Q: How does a binder grip a site where an acidic helix face lies beside loops carrying basic and nonpolar side chains?

A: It has to pair charges and polar groups while covering the nonpolar patches. Here the target is a bacterial ribonuclease H and the binder is a nanobody, numbered sequentially along its chain. All structures and outcomes come from computational prediction, and real binding may differ.

Q: These are the starting sequences.

Target: MKKIDVFTDGACKGNPGPGGWGVLLRMGPHEKEMSGRDPETTNNRMEMTAVIKALNALTEPCEVTLHTDSRYVIDGITKWVHGWKKKGWVNASKQPVRNADLWHDLIEAVARHRVQWEWVRGHSGHPENERVDQLASDAAQSAS

Nanobody: EVQLVESGGGLVQAGGSLRLSCVASGITSGKRGQAWYRQPPGNERDWVATINRRRIYYADSVKGRFTVSRDNAKNTLYLQMNSLEPEDTATYYCWDYYSYIWGQGTLVTVSS

Modelled complex:
């Protein structure tokens, strides 16, 4: 199984507002950048989208170390989705789980791989995190 | 203002079919996540299906019997329900993940 480092970030101008996502895929000496935009979104949706896009770009099962500064993504996929699935995607307030449309995509994407989650403190000087932050920010700017 | 209006409910015998519609105004449904939920009499709302830009996801209880589609030109979300069972009796609601609103619901009653 190939070992891949994945770095993701999302950006949004307003909440909701124009947004973008950025991805860096690294396998040994090889790197690939990806990005995209959304004219009306939220920061959390862009953070989720970055991860979904990164994992779906892998054409075979991989051992993935996924670096993100989003506690929302990590806590959701590792803790909250288990309960949501059991309760029919309704939260404690009897409303649909927020962003459940993307949580379905993320669950499916994660299931194809062996994913280790690595939280990265935002704005802490990590070069890869700075690269994906710039990709996401540039995409968000092009969406306005 | 965003509004969702469900229609197409009614009384049908077990084994029958119905097609529900959810017409949206004030939003563009083609790029947004939307869902069908249902509320059986005396019970809580439960997830039926979700459509987003990429895929359609179904609850296990409806897989193979229900099909979601949408017509972006009409801003309309559809639920084709086949092989209906009495357990499918519920008020059916559509949901929009961007604006966080419900429609008023449409009642489906499946008789044995």
């Amino acid at each position: 199984m190939k070992k891949i480092d994945v770095f993701t970030d999302g950006a949004c101008k307003g909440n909701p507002g124009p947004g973008g996502w950025g991805v860096l895929l690294r396998m040994g000496p090889h790197e690939k950048e990806m990005s995209g935009r959304d004219p009306e979104t939220t920061n959390n949706r862009m953070e989720m989208t970055a991860v979904i896009k990164a994992l779906n770009a892998l054409t075979e099962p991989c051992e993935v170390t996924l670096h993100t500064d989003s506690r929302y993504v990590i806590d959701g996929i590792t803790k909250w989705v288990h309960g949501w699935k059991k309760k029919g995607w309704v939260n404690a307030s009897k409303q649909p789980v927020r962003n459940a449309d993307l949580w379905h995509d993320l669950i499916e994407a994660v299931a194809r791989h062996r994913v280790q989650w690595e939280w990265v403190r935002g704005h802490s000087g990590h070069p890869e995190n700075e690269r994906v932050d710039q990709l996401a920010s540039d995409a968000a700017q092009s969406a306005s | 203002e965003v509004q969702l209006v469900e229609s197409g409910g009614g009384l049908v015998q077990a084994g029958g079919s119905l097609r529900l519609s959810c017409v949206a105004s004030g939003i563009t449904s083609g790029k947004r996540g939307q869902a069908w939920y249902r509320q059986p009499p005396g019970n809580e709302r439960d997830w039926v299906a979700t459509i987003n830009r990429r895929r359609i996801y179904y609850a296990d209880s409806v897989k193979g019997r229900f099909t979601v589609s949408r017509d972006n030109a009409k801003n309309t979300l559809y639920l084709q329900m086949n092989s209906l069972e009495p357990e499918d009796t519920a008020t059916y609601y559509c949901w929009d993940y961007y604006s966080y609103i419900w429609g008023q619901g449409t009642l489906v009653t499946v008789s044995s």

The first trial changes the binder's Tyr57 to Ala, in CDR2. What happens?

A: The mutation is predicted to impair binding severely. Tyr57 lies against the target's His104 and Asp105 and hydrogen-bonds to Asp105. Alanine offers neither a ring nor a hydroxyl, which may be why the variant has no reliable modelled pose. The starting design remains the current lead.

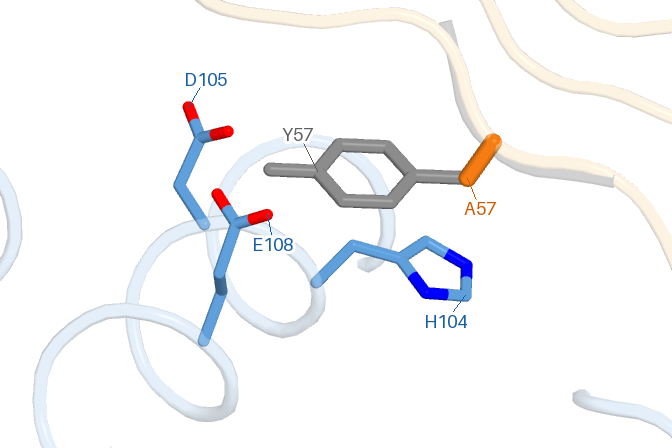
Tyr57 to Ala, overlaid on the earlier pose, with the old side chain gray, the new one orange and target His104, Asp105 and Glu108 blue. Only one of the repeated predictions is pictured each time, with dashes for its possible hydrogen bonds; the text follows the consensus of the predictions, so the two can differ.

Q: What about Tyr98 to Leu, in CDR3?

A: This variant ranks better and becomes the current lead. Tyrosine rests on the target's Arg45, whereas leucine settles against Glu40 and Thr41, perhaps fitting that loop more comfortably. Elsewhere, the binder's Tyr57 gains a hydrogen bond to the backbone of target Asp105, while its Trp47 loses contact with target Gly88.

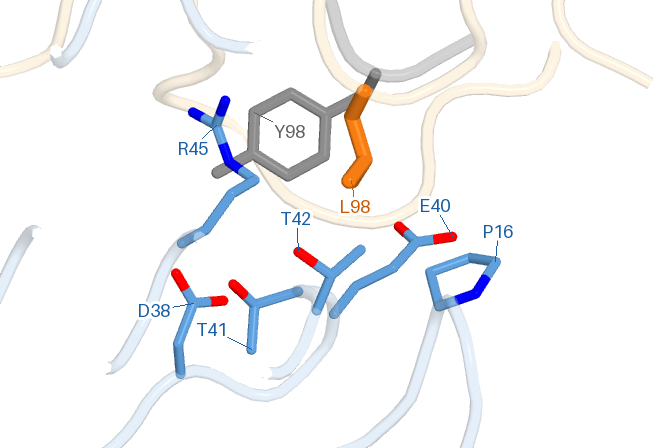
Tyr98 to Leu, with target residues including Glu40, Thr41 and Arg45.

Q: And Gly33 to Leu, in CDR1?

A: It is predicted to be very harmful and is dropped. Glycine only grazes the target's Asp101. Leucine presses against it, and the binder's Asn52 loses its hydrogen bond to that residue's backbone. A bulky nonpolar group probably crowds the carboxylate.

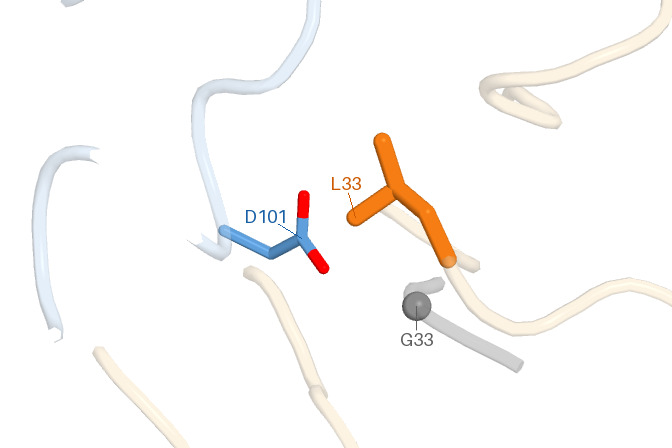
Gly33 to Leu, beside target Asp101.

Q: How does Thr28 to His, also in CDR1, fare?

A: It ranks about the same, so the current lead stands. Threonine hydrogen-bonds to the target's Glu40, while histidine makes no lasting contact. That bond appears dispensable.

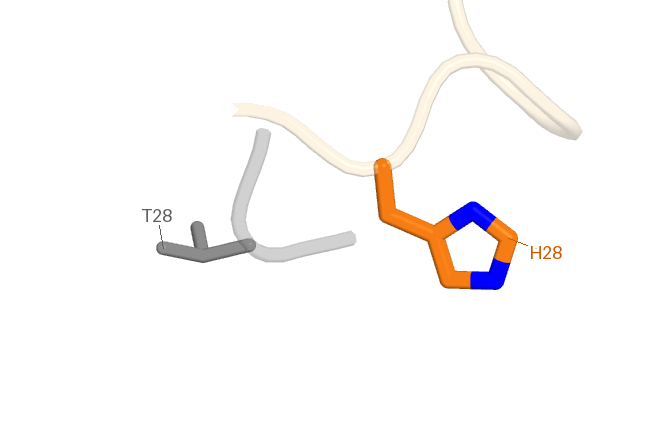
Thr28 to His, with the old binder overlaid on the new pose and no target residue close enough to draw.

Q: What does Tyr100 to Gln do in CDR3?

A: It is predicted to improve binding and joins Leu98 in the current lead. Tyrosine lies against the target's Arg98 but, in the design it is compared with, forms no hydrogen bond there. Glutamine keeps the packing and adds one. Its flexible amide may be better placed to pair with the arginine.

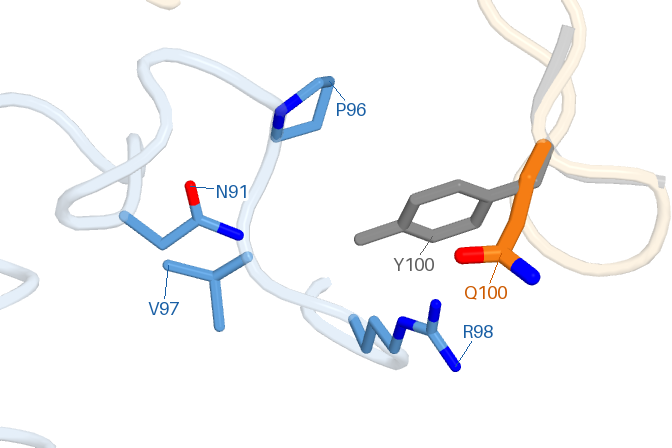
Tyr100 to Gln, with target Asn91, Pro96, Val97 and Arg98.

Q: Suppose Thr50 to Asn, in CDR2, comes together with Tyr97 to Met, in CDR3?

A: The pair ranks far worse, and neither is kept. Threonine packs against the target's Asp101 and His104; asparagine stays on Asp101 and hydrogen-bonds to His104. Methionine touches target Ala100 and Asp101, as tyrosine does. The binder's Asn52 trades its backbone hydrogen bond to Asp101 for packing. These modest shifts do not explain so large a drop, and neither mutation can be singled out.

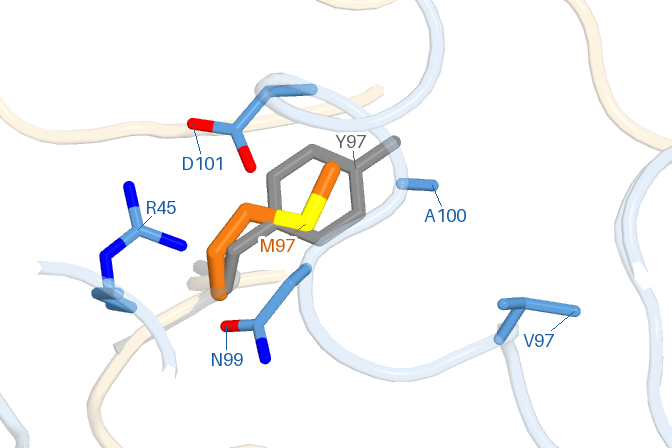
Tyr97 to Met, with target residues including Ala100 and Asp101.

Q: What comes of Ser99 to Arg, in CDR3?

A: Predicted binding is essentially unchanged, and serine stays. Serine has no stable contact, while arginine forms a salt bridge with the target's Glu40. If that pair is exposed to water, it may barely repay the cost of immobilizing a long side chain.

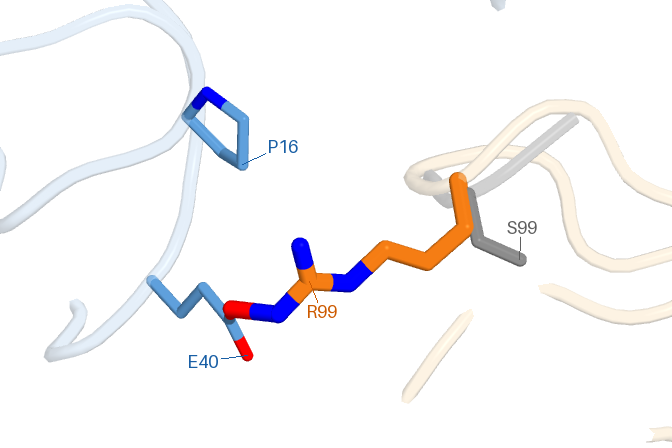
Ser99 to Arg, with target Pro16 and Glu40.

Q: And Arg54 to Val, in CDR2?

A: It is predicted to be harmless but brings no gain, so it is not adopted. Arginine forms salt bridges with the target's Asp105 and Glu108, and valine has no lasting contact. The binder's Arg53 also loses its salt bridge to target Asp38. These charge pairs seem to contribute little overall.

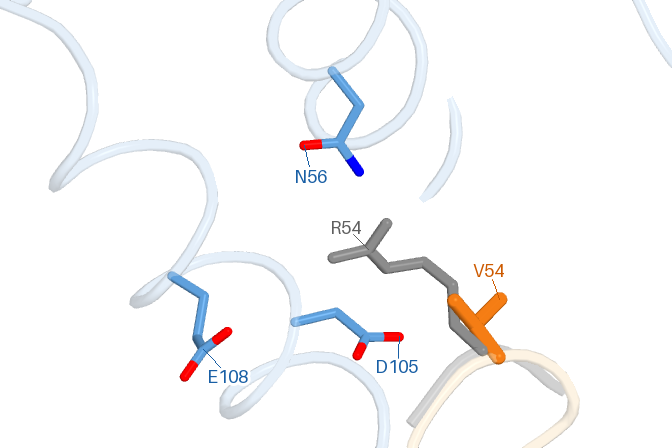
Arg54 to Val, with target Asn56, Asp105 and Glu108.

Q: How about Arg55 to Ser, in CDR2, combined with Tyr97 to Ile?

A: This variant is predicted to bind much more weakly and is set aside. Arg55 packs and forms a salt bridge with the target's Glu108, whereas serine only brushes Asp105. Isoleucine keeps tyrosine's contact with target Asp101 but loses Ala100. The binder's Arg54 also comes near the like-charged target Lys53. This trial alone cannot apportion the loss.

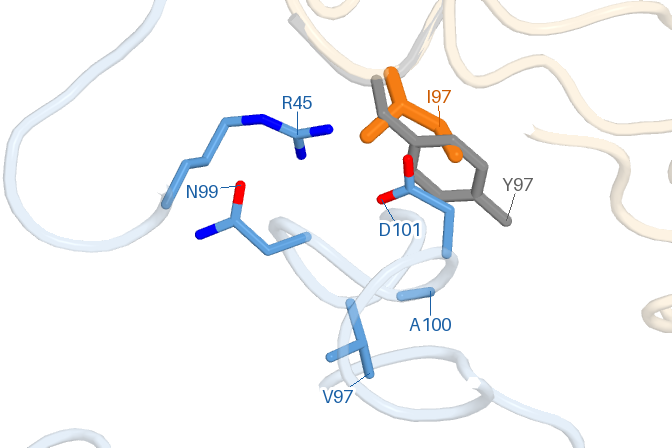
Tyr97 to Ile, with target residues including Ala100 and Asp101.

Q: What if the binder's Arg54 goes to Lys?

A: The ranking hardly moves, and the current lead is retained. Lysine keeps the positive charge but does not hold arginine's salt bridges to target Asp105 and Glu108. The binder's Asn52 again loses its backbone hydrogen bond to target Asp101, so that bond looks optional too.

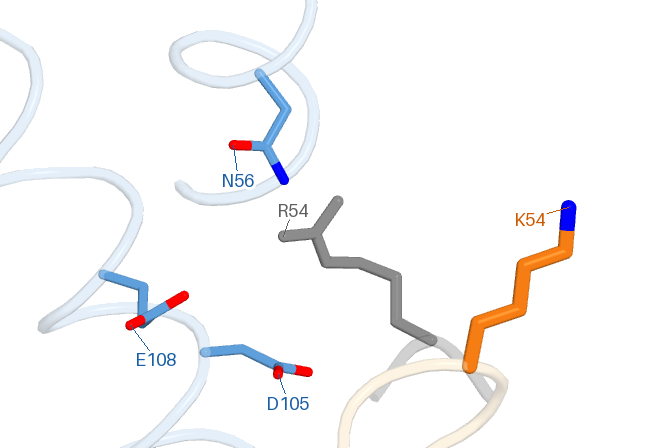
Arg54 to Lys, with target Asn56, Asp105 and Glu108.

Q: And Arg54 to His?

A: It too is predicted to be neutral and is not kept. Histidine gives up both salt bridges and finds no steady partner. With three quite different replacements tolerated, this position appears permissive.

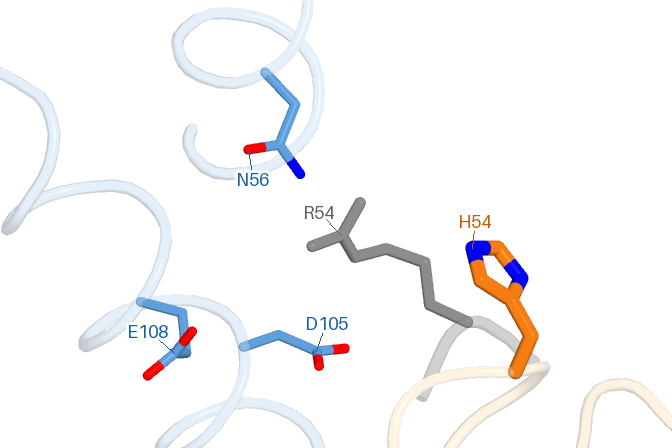
Arg54 to His, with target Asn56, Asp105 and Glu108.

Q: What happens with the binder's Tyr97 to Leu on its own?

A: It is predicted to impair binding sharply, so tyrosine stays. Leucine still touches the target's Ala100 and Asp101 and even adds Asn99, so lost contacts are not the explanation. Every variant replacing this tyrosine ranks far worse, though only this one isolates the change. Its flat ring may fit the start of the helix in a way aliphatic chains cannot.

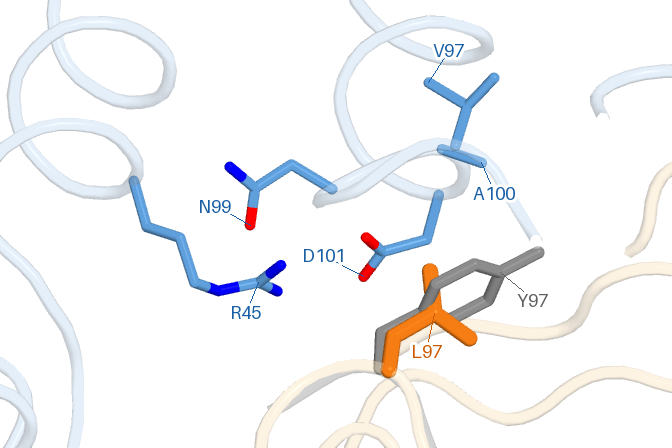
Tyr97 to Leu, with target residues including Asn99, Ala100 and Asp101.

Q: How does the binder's Arg55 to Gly turn out?

A: It ranks far worse and is discarded. Arginine's packing and salt bridge with target Glu108 disappear, glycine makes no steady contact, and the binder adopts a different pose. The lost contacts need not be the cause, since glycine may also loosen the CDR2 loop.

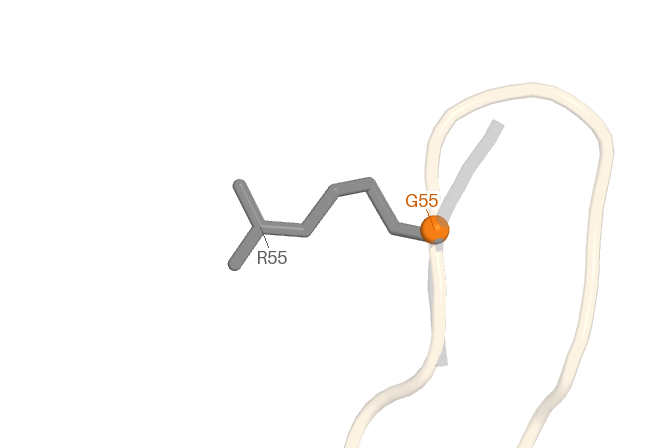
Arg55 to Gly, with the old binder overlaid on the new pose and no target residue close enough to draw.

Q: What about the binder's Tyr57 to Arg?

A: The prediction is much weaker binding, and the current lead holds. Tyrosine packs on the target's His104 and Asp105 and here hydrogen-bonds to Asp105 and Glu108. Arginine keeps the packing and forms salt bridges with both acids, which looks favorable on paper. Taken with the alanine result, this suggests that the rigid phenolic ring matters more than complementary charge.

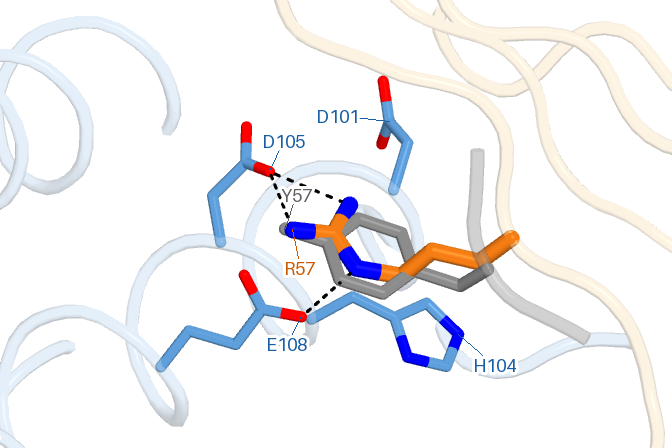
Tyr57 to Arg, with target Asp101, His104, Asp105 and Glu108.

Q: And the binder's Thr28 to Asn together with Arg55 to Ser?

A: The pair is predicted to bind more tightly and becomes the current lead. Neither threonine nor asparagine at position 28 holds a steady contact in this comparison. Serine gives up arginine's hold on target Glu108 and just grazes Asp105, while the binder's Arg53 and Arg54 lose salt bridges to target Asp38 and Asp105. The contacts do not explain the gain, and neither mutation earns the credit alone. Arg55 is evidently replaceable here, which points toward Ile97 as the problem in the earlier pair and toward something particular to glycine in the changed pose.

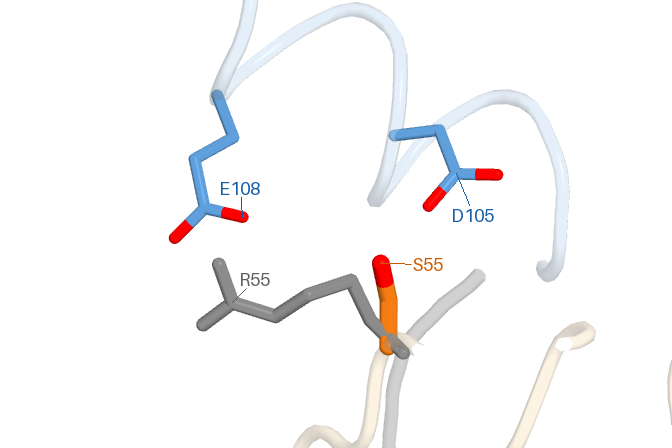
Arg55 to Ser, with target Asp105 and Glu108.

Q: Which design is best overall?

A: The one carrying Thr28 to Asn, Arg55 to Ser, Tyr98 to Leu and Tyr100 to Gln. It ranks far better than the start, and its interface is predicted with confidence.

Final nanobody: EVQLVESGGGLVQAGGSLRLSCVASGINSGKRGQAWYRQPPGNERDWVATINRRSIYYADSVKGRFTVSRDNAKNTLYLQMNSLEPEDTATYYCWDYLSQIWGQGTLVTVSS

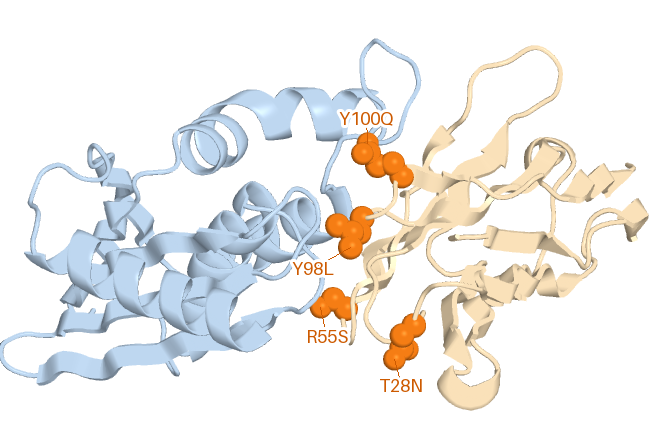
The whole final complex, with the target pale blue, the binder pale orange and side chains that differ from the start as orange spheres.

Q: So what does this target want from a binder?

A: The predictions favor two binder tyrosines on the acidic helix: Tyr57 against target His104 and Asp105, and Tyr97 against Ala100 and Asp101. The binder's Thr50 and Asn52 add packing and hydrogen bonding there. On the loops, they favor leucine at binder position 98, against target Glu40 and Thr41, and glutamine at 100, hydrogen-bonded to target Arg98.

The binder's framework also takes part, although no trial tests it. Tyr37, Trp47 and Trp102, joined by Trp95 of CDR3, cover the target's Trp89, Val90 and Pro96, and binder Glu44 pairs with target Lys94.

Binder positions 28, 54 and 99 tolerate the changes tried, and serine suits 55 when paired with Asn28. The predictions argue against bulk at 33, glycine at 55 and replacing either helix-facing tyrosine. Although the helix is acidic, side-chain fit appears to matter more than extra salt bridges.